A binder for the G domain of the GTPase Obg from Orientia tsutsugamushi faces a mixed surface. Exposed methionine, leucine and isoleucine side chains lie along a helix, bordered by charged residues and by loops with free backbone groups. The problem is to cover the greasy parts while giving partners to the polar groups that lose their water.

The target sequence is: SDVGLVGLPNAGKSTFLSAITSAKPKIADYPFTTLTPNLGVVYINNNSFVVADIPGLIAGAHLGQGLGDKFLKHIERCRIIVHLLDITAENLLQNYYTIRDELSSYSLSLKDKTEILCFTKTDTQSNEVIMSKLLELQPVINRVIYPISSYTKYGIKKLLANILSELQ

The starting binder, 65 residues long, is: GEEDEREFAAREFQVDKFQELYLRKVREQKAAQGGELTPEQLKRIYRETKRELAVAFAEWLRENQ

The predicted pose of the binder on its target:
């Protein structure tokens, strides 16, 4: 995978994957099957990249679903991390650091990857709330946060263009 | 439809313009003083950004009706 997707279980990772991936590719060498819905291929501007739900792949490996080589291959190919934060969560800063700590525990190479940070579920919040949360978090964590909604597709196109730019 | 597309565009403009203005002001102030901003400075920049956004959004509405 080119992009590692992280976030707490409620962060909207599966909805995000569904919203950004194409339904049309049947890739024999890459199992997008119903056995592990943690991977997707994104097509944008005549380019493509692979996105993997890192915690979901790790959890699936523990259940004996294609252990070892497939898991390691996806992690080793990851070049950037997309970190989803559920904007409706009670303690966003704590959720952010929980995932940062988990990245270190998965692999030291993931800890230092370029990180793109997103607020999900922005369709459930007014613009005033979104702006207030941006004010609150961005200076403390010193990161630009991309507000998105997988449901309405708000911010998705801009995010994908930025991801592609970071991969090139 | 068309109403949904305008609502998305207006929403996107407001949040995106806020980010553009806010982050630029923060970056410029940090550079000017050589260090991190205080919470009071961030509150002031936020208020300034909100005021500028209101003007920019009013103009955007006039241009995009």
């Amino acid at each position: 995978s080119d992009v590692g997707l992280v976030g707490l279980p409620n962060a909207g990772k599966s909805t995000f994957l569904s919203a950004i991936t194409s339904a049309k590719p049947k890739i024999a060498d890459y199992p997008f099957t119903t056995l592990t819905p943690n991977l997707g291929v994104v097509y944008i501007n005549n380019n493509s990249f692979v996105v993997a739900d890192i915690p979901g792949l790790i959890a699936g490996a523990h259940l004996g679903q294609g252990l070892g080589d497939k898991f390691l291959k996806h992690i080793e190919r990851c070049r950037i991390i997309v970190h989803l934060l559920d904007i409706t969560a009670e303690n966003l800063l704590q959720n952010y650091y929980t995932i940062r700590d988990e990245l270190s525990s998965y692999s030291l190479s993931l800890k230092d990857k370029t990180e793109i940070l997103c607020f999900t579920k922005t369709d459930t919040q007014s613009n005033e709330v979104i702006m207030s949360k941006l004010l609150e978090l961005q200076p403390v964590i010193n990161r630009v946060i991309y507000p998105i909604s997988s449901y309405t597709k708000y911010g998705i196109k801009k995010l994908l263009a930025n991801i592609l730019s970071e991969l090139q | 439809g068309e109403e949904d597309e305008r609502e998305f565009a207006a929403r996107e403009f407001q949040v995106d313009k806020f980010q553009e203005l806010y982050l630029r002001k923060v970056r410029e102030q940090k550079a000017a003083q050589g260090g991190e901003l205080t919470p009071e400075q961030l509150k002031r920049i936020y208020r300034e950004t909100k005021r500028e956004l209101a003007v920019a959004f009013a103009e955007w509405l006039r241009e995009n009706q």

Nothing here is measured in the laboratory: structures and binding effects alike are computational predictions. The binder meets the target with two helices. Every target residue discussed has a number above 100, so lower numbers always belong to the binder. Each design is made from the running best, initially the starting binder, and compared with it.

What happens to affinity for the target when F18K is introduced into the binder? Predicted affinity falls sharply. F18, on helix 1, rests against the target's M131 and L134, and with lysine there the binder has no reliable modelled position. The likely cost is trading an aromatic ring for a charge on a hydrophobic patch. F18 stays.

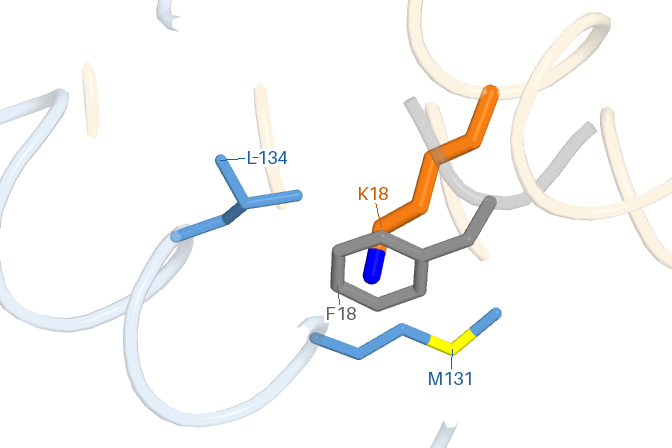
F18K beside target M131 and L134, with the old side chain in gray, the new one in orange and target residues in blue. Dashes in these pictures mark polar contacts in a single prediction; the discussion ignores those that don't recur across predictions.

Would D16N/K50M hurt the binder's grip on the target? Yes, it is predicted to weaken binding greatly, and it is set aside. D16 on helix 1 forms a salt bridge with target K158, and K50 on helix 2 forms one with target E128. Both replacements remove a charge. Losing these pairings is a plausible cause, though the new complex is uncertain and neither replacement can be blamed alone.

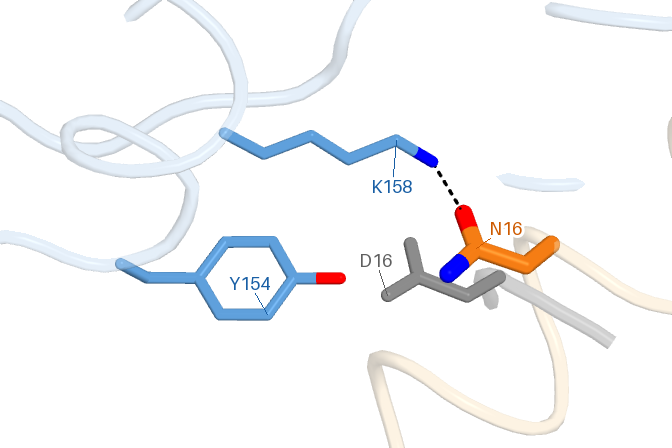
D16N with target Y154 and K158.

Is F18I affinity-enhancing, affinity-reducing or affinity-neutral? Affinity-reducing, by prediction, so F18 remains. Isoleucine keeps the position hydrophobic and costs less than lysine, but yields no dependable structure. Greasiness alone seems insufficient: a short, branched side chain probably cannot cover target M131 and L134 as a broad ring does.

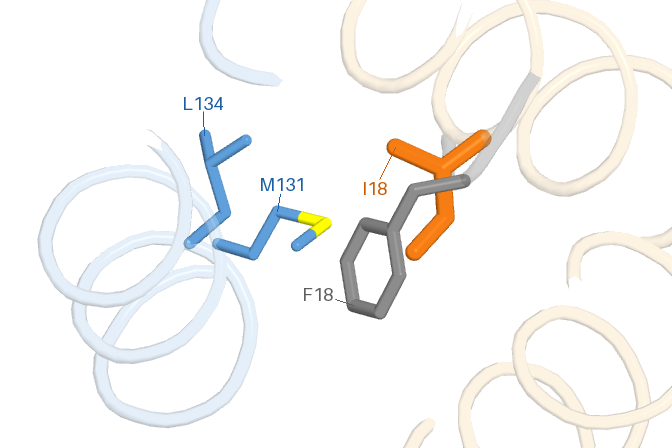
F18I with target M131 and L134.

Will F18L/L23M let the binder engage the target more strongly? No, less strongly in the prediction, and neither replacement is kept. Leucine removes the ring from target M131 and L134, while methionine replaces a helix 1 leucine that lies against target V144. The new contacts are unresolved. The result fits a preference for a ring at position 18, but L23M may contribute.

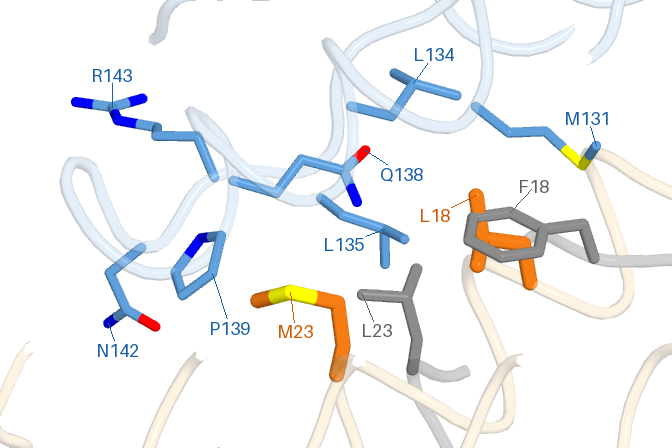
F18L/L23M among target residues including M131, L134, Q138 and N142.

Where does R11V stand relative to the running best in binding the target? Behind it, as computed. R11 on helix 1 hydrogen-bonds to the backbone of target T122 and Q125, and both bonds to and leans on N127. The variant cannot be placed with confidence, but valine has neither the reach nor the side-chain donors for those bonds. R11 is retained.

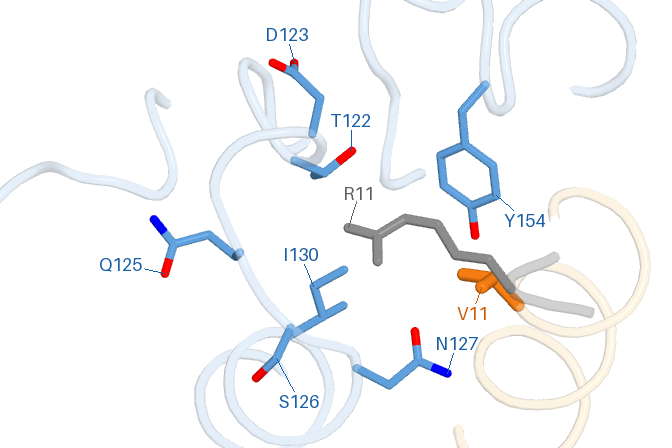
R11V with target residues including T122, Q125 and N127.

What happens to affinity when R11N is introduced instead? Predicted affinity falls, and the starting binder remains the running best. No trustworthy arrangement emerges. Asparagine can donate hydrogen bonds, but it is probably too short to reach target T122 and Q125 as arginine does, and it offers little hydrophobic surface in exchange.

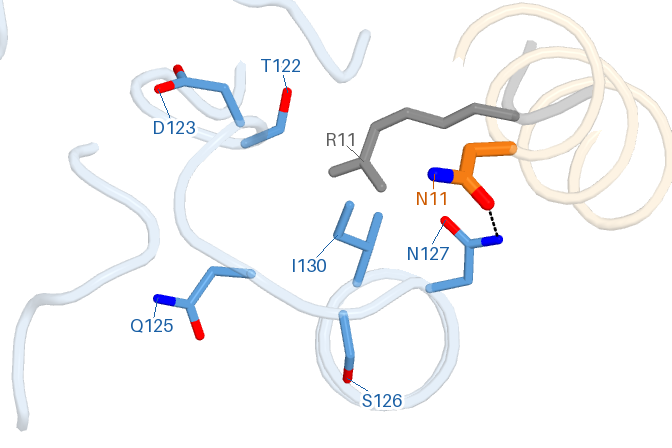
R11N with target T122, Q125, N127 and their neighbours.

Would R11L/F18Y hurt the binder's grip? No, predicted binding holds about steady, though without a gain the pair is not carried forward. The binder shifts on the target. L11 gives up arginine's hydrogen bonds and nestles against target N127, I130, M131 and Y154, while Y18 lies on L134, L135 and Q138. Elsewhere, binder E7 gains a backbone hydrogen bond with N127, but F8 leaves T152, E12 leaves Y154, and Q19 loses its bond to Q138. New packing apparently offsets the losses, in a design that still has a ring at position 18.

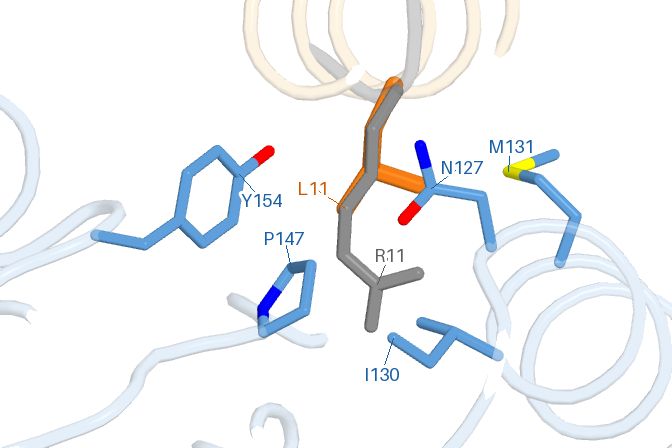
R11L near target N127, I130, M131 and Y154, with the old binder laid onto the new pose.

How should Q14S/Q19W be classed: affinity-enhancing, affinity-reducing or affinity-neutral? It is predicted to be strongly affinity-reducing and is dropped. On helix 1, Q14 only grazes target N127 and M131, whereas Q19 sits against L134 and hydrogen-bonds to Q138 and the backbone of I145. Bulky tryptophan is unlikely to reproduce that fit. It is the likelier culprit, but the replacements are not separated and the variant has no settled structure.

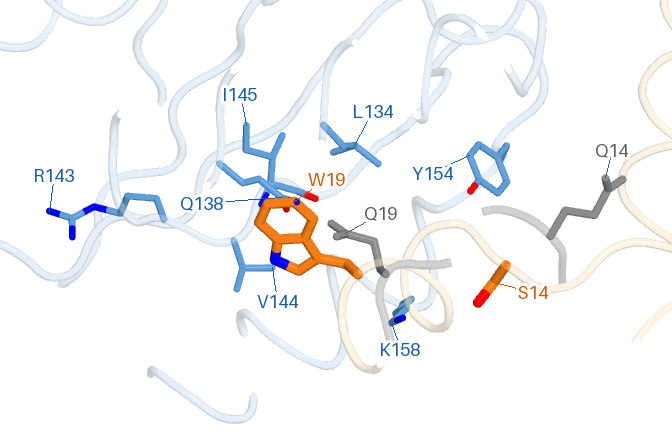
Q14S/Q19W near target L134, Q138 and I145, with the variant laid onto the earlier design's pose.

Will K30R/Y46L let the binder engage the target more strongly? No, it is expected to bind less strongly, and the running best is unchanged. K30 on helix 1 just brushes target N142, and Y46 on helix 2 lies against L135. Arginine preserves the charge, while leucine removes a ring. Poorer coverage of L135 is one possible reading, with no reliable model of the variant to confirm it.

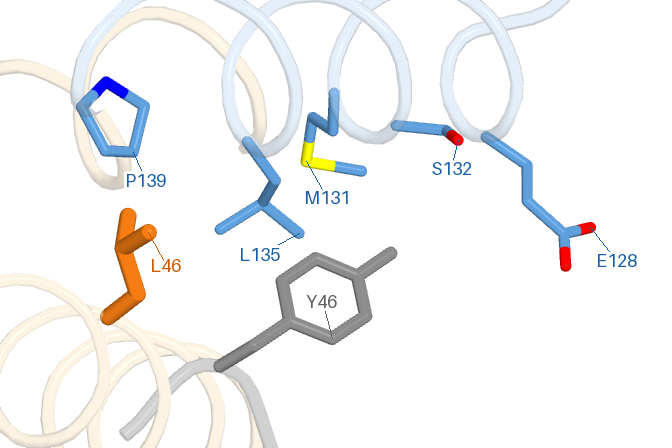
Y46L with target residues including M131, S132 and L135.

Where does K43M stand relative to the running best? Far ahead in predicted binding, and it becomes the running best. K43 on helix 2 has no stable contact with the target, and M43 makes only glancing contact with L135. On helix 1, E12 exchanges its packing on target Y154 for a backbone hydrogen bond and contact with K158, while Q19 settles against Q138. Removing a charge beside a hydrophobic patch may help, although these modest changes do not fully explain so large a gain.

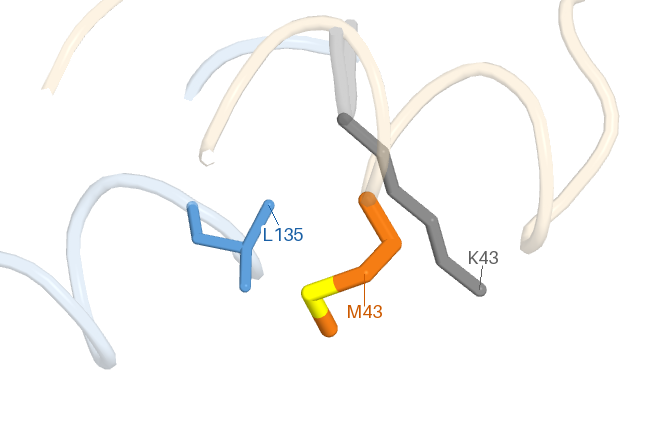
K43M beside target L135.

What happens to affinity when Q19W/K50W is introduced into this M43 binder? Computed affinity falls steeply, so both replacements are discarded. Q19 fits among target L134, Q138 and V144 and hydrogen-bonds to Q138 and the I145 backbone, while K50 pairs with E128. The variant finds no convincing placement. Large rings presumably substitute poorly for these directed polar contacts, though the share of each is unknown.

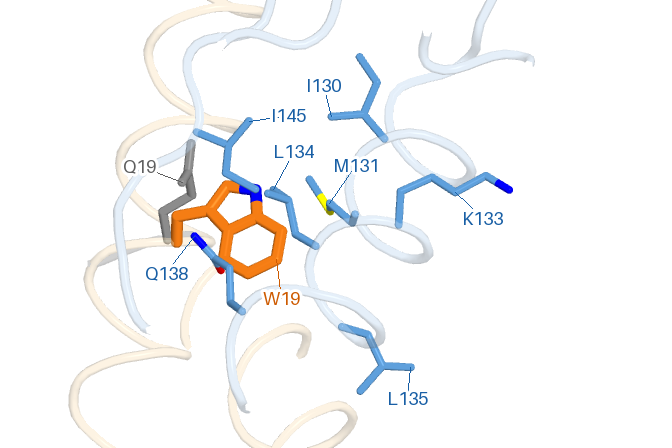
Q19W near target L134, Q138 and I145, with the variant laid onto the earlier design's pose.

Would Q14Y/F18I hurt the binder's grip? Yes, modelled binding weakens greatly, and the design is not kept. F18I, already unfavourable alone in the starting binder, again takes the ring away from target M131 and L134. Tyrosine adds bulk where Q14 scarcely meets N127 and M131. It evidently provides no rescue, and the structure is too uncertain to show whether it causes crowding.

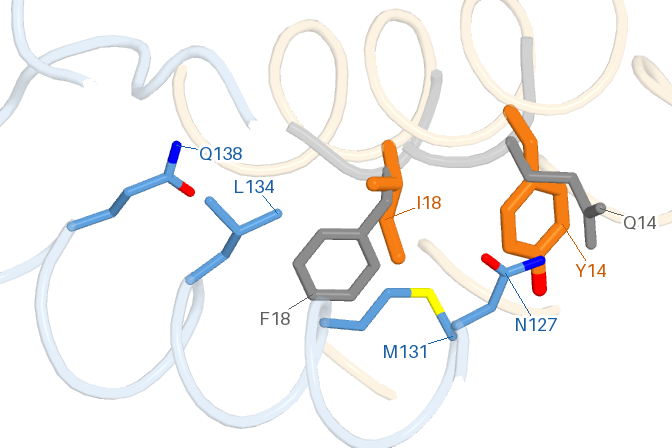
Q14Y/F18I with target N127, M131, L134 and Q138.

Is V26I affinity-enhancing, affinity-reducing or affinity-neutral? Affinity-reducing in the prediction, so valine stays. V26 on helix 1 touches target P139, yet the larger isoleucine holds no lasting contact. Further along the helix, D16 trades its salt bridge with K158 for a hydrogen bond to Y154, and E12 loses its backbone bond with Y154. One extra carbon may be enough to change how the helix sits.

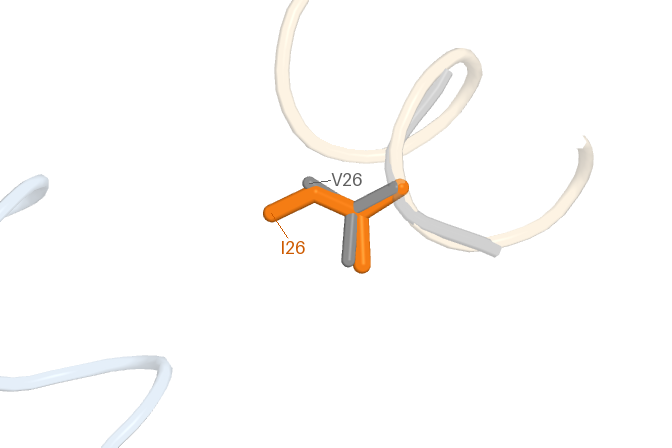
V26I, with the old binder laid onto the new pose and no target residue close enough to be drawn.

Will E12L/V15L let the binder engage the target more strongly? No, far less strongly by prediction, and the pair is rejected. On helix 1, L12 lies against target Y154 but lacks E12's backbone bond there and its contact with K158. V15 touches I130 and P147, whereas L15 spreads over N127, I130, M131 and Y154. The salt bridge from D16 to K158 also disappears, suggesting that added hydrophobic contact does not repay the loss of acidic partners for that lysine.

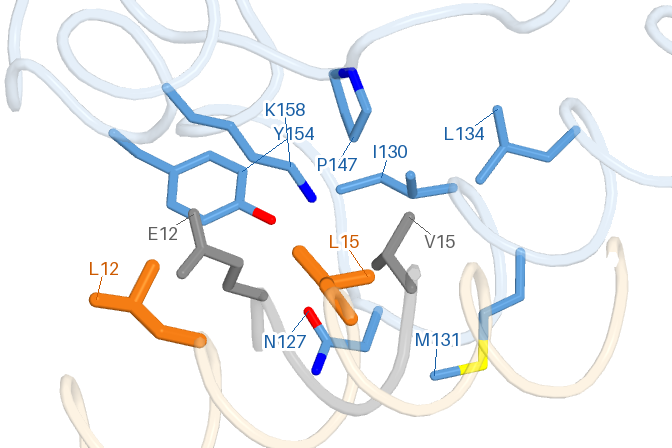
E12L/V15L with target residues including I130, P147, Y154 and K158.

Where does E12Y/F18V stand relative to the running best? Far behind in computed binding, so it goes no further. Y12 finds no steady partner in place of E12's contacts with target Y154 and K158. V18 still reaches M131 but loses L134. The D16 salt bridge and R11's bond to the T122 backbone are lost too. Both a thinner hydrophobic contact and weaker charge pairing could contribute.

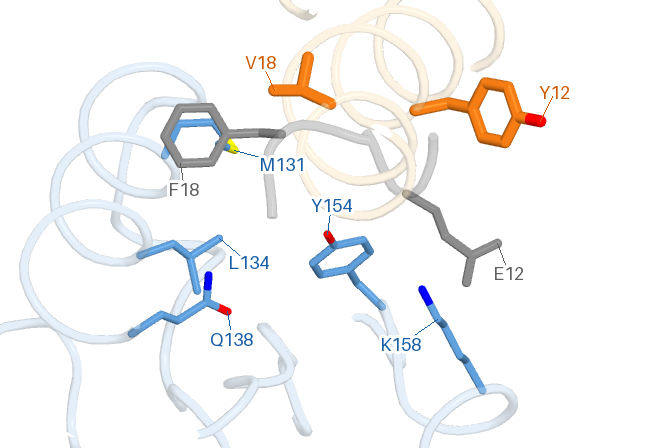
E12Y/F18V with target M131, L134, Q138, Y154 and K158.

What happens to affinity when R11Q/E12F is introduced? Predicted affinity drops a long way, and the M43 binder remains the running best. R11 bonds to target T122, Q125 and N127 and lies along I130 and Y154, while E12 engages Y154 and K158. Glutamine shortens the first side chain and phenylalanine removes the second one's charge. Either could loosen this end of helix 1, but no credible structure shows how.

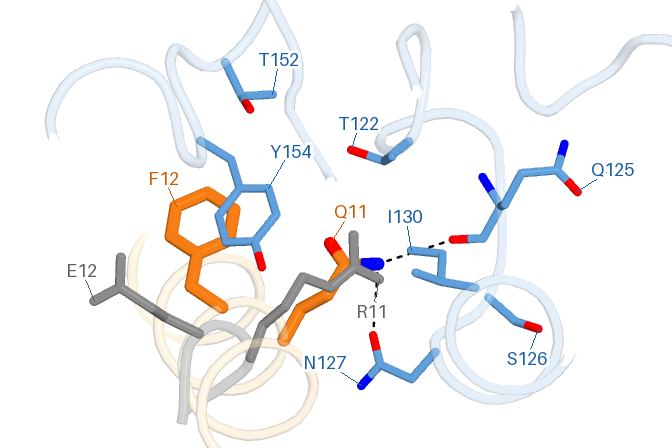
R11Q/E12F with target residues including T122, Q125, N127 and Y154.

Would D4R/L42M hurt the binder's grip? No, it is predicted to improve it, and both replacements join M43 in the running best. D4 on helix 1 has no regular target partner, and R4 only skims T152. On helix 2, M42 rests on target P139 just as leucine does. The altered charge or methionine's flexibility might help, but the contacts do not explain the gain.

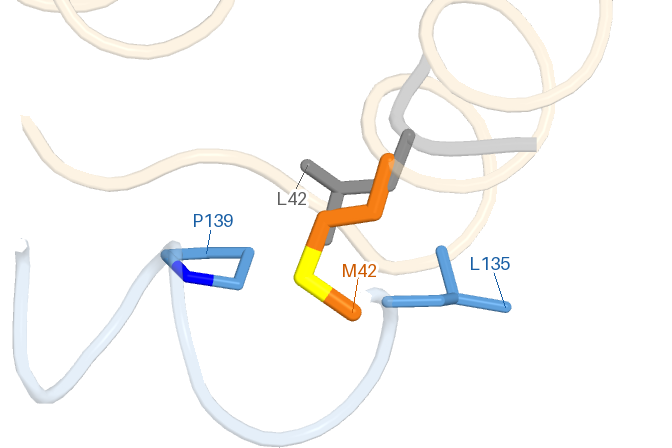
L42M beside target L135 and P139.

How should R4K/M43W be classed: affinity-enhancing, affinity-reducing or affinity-neutral? Affinity-enhancing, as modelled, and it becomes the running best. K4 gives up arginine's faint contact with target T152, while W43 packs against L135, which methionine hardly reaches. R11 loses its bond to T122 and its contact with I130, and E12 returns from bonding with Y154 to packing on it. Better coverage of L135 is an appealing explanation, though M43W is not tested alone.

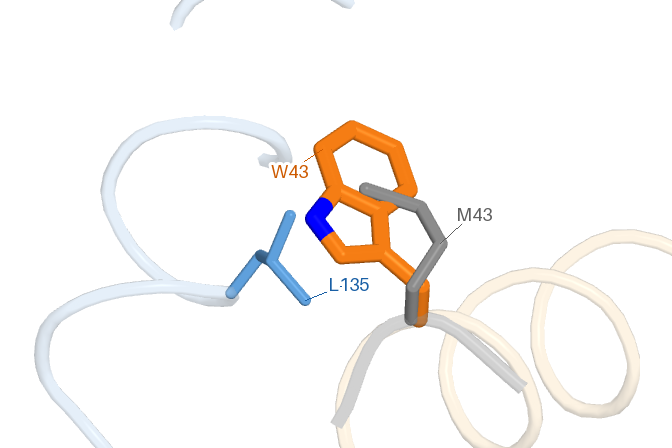
M43W beside target L135.

Will V15L by itself let the binder engage the target more strongly? No, about as strongly in the prediction, so V15 is kept. Leucine preserves the contacts with target I130 and P147 and adds M131, while R11 regains its bond to T122 and E12 its backbone bond with Y154. These additions bring no clear benefit. The tolerance for leucine points to E12L as the likelier problem in E12L/V15L, although the surrounding binder differs.

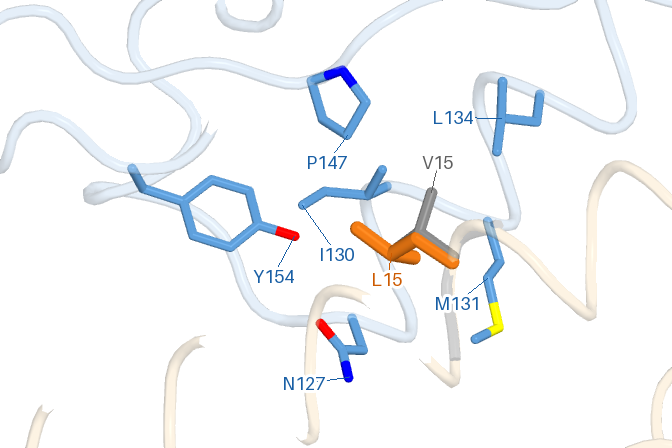
V15L with target residues including I130, M131 and P147.

The best design overall carries D4K/L42M/K43W relative to the starting binder. It is predicted to bind far better than the start, and its interface is modelled with confidence.

Its sequence is: GEEKEREFAAREFQVDKFQELYLRKVREQKAAQGGELTPEQMWRIYRETKRELAVAFAEWLRENQ

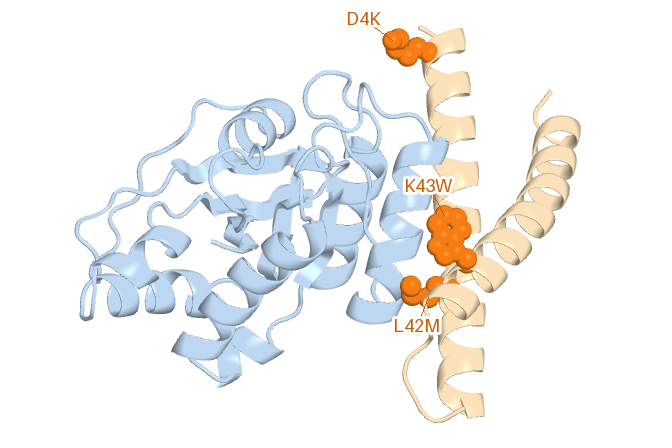
The whole final complex, with the target in pale blue, the binder in pale orange and the side chains that differ from the start as orange spheres.

The predictions favour a binder that covers the target's hydrophobic helix with broad side chains. Position 18 suits an aromatic ring over M131 and L134, and every design with lysine or an aliphatic residue there fares worse. Binder Y22, W43 and Y46 gather around target L135, and L53 adds cover for M131. At position 43, methionine is clearly preferred to lysine, and tryptophan appears in the best design. Beside target P139, position 26 favours valine over isoleucine, while position 42 accommodates leucine or methionine. Position 15 accepts valine or leucine against I130 and P147.

Around this centre, the predictions favour matched polar partners: Q19 for target Q138 and the I145 backbone, acidic E12 and D16 near K158, and K50 opposite E128. The evidence for these comes from paired replacements, so their individual weights are uncertain. Position 11 suits arginine, which reaches target Q125 and N127, although leucine is tolerated alongside Y18 in a shifted pose. The changes to avoid are valine or asparagine at 11, loss of the ring at 18, tryptophan at 19, and uncharged replacements for the residues that face the target's charges.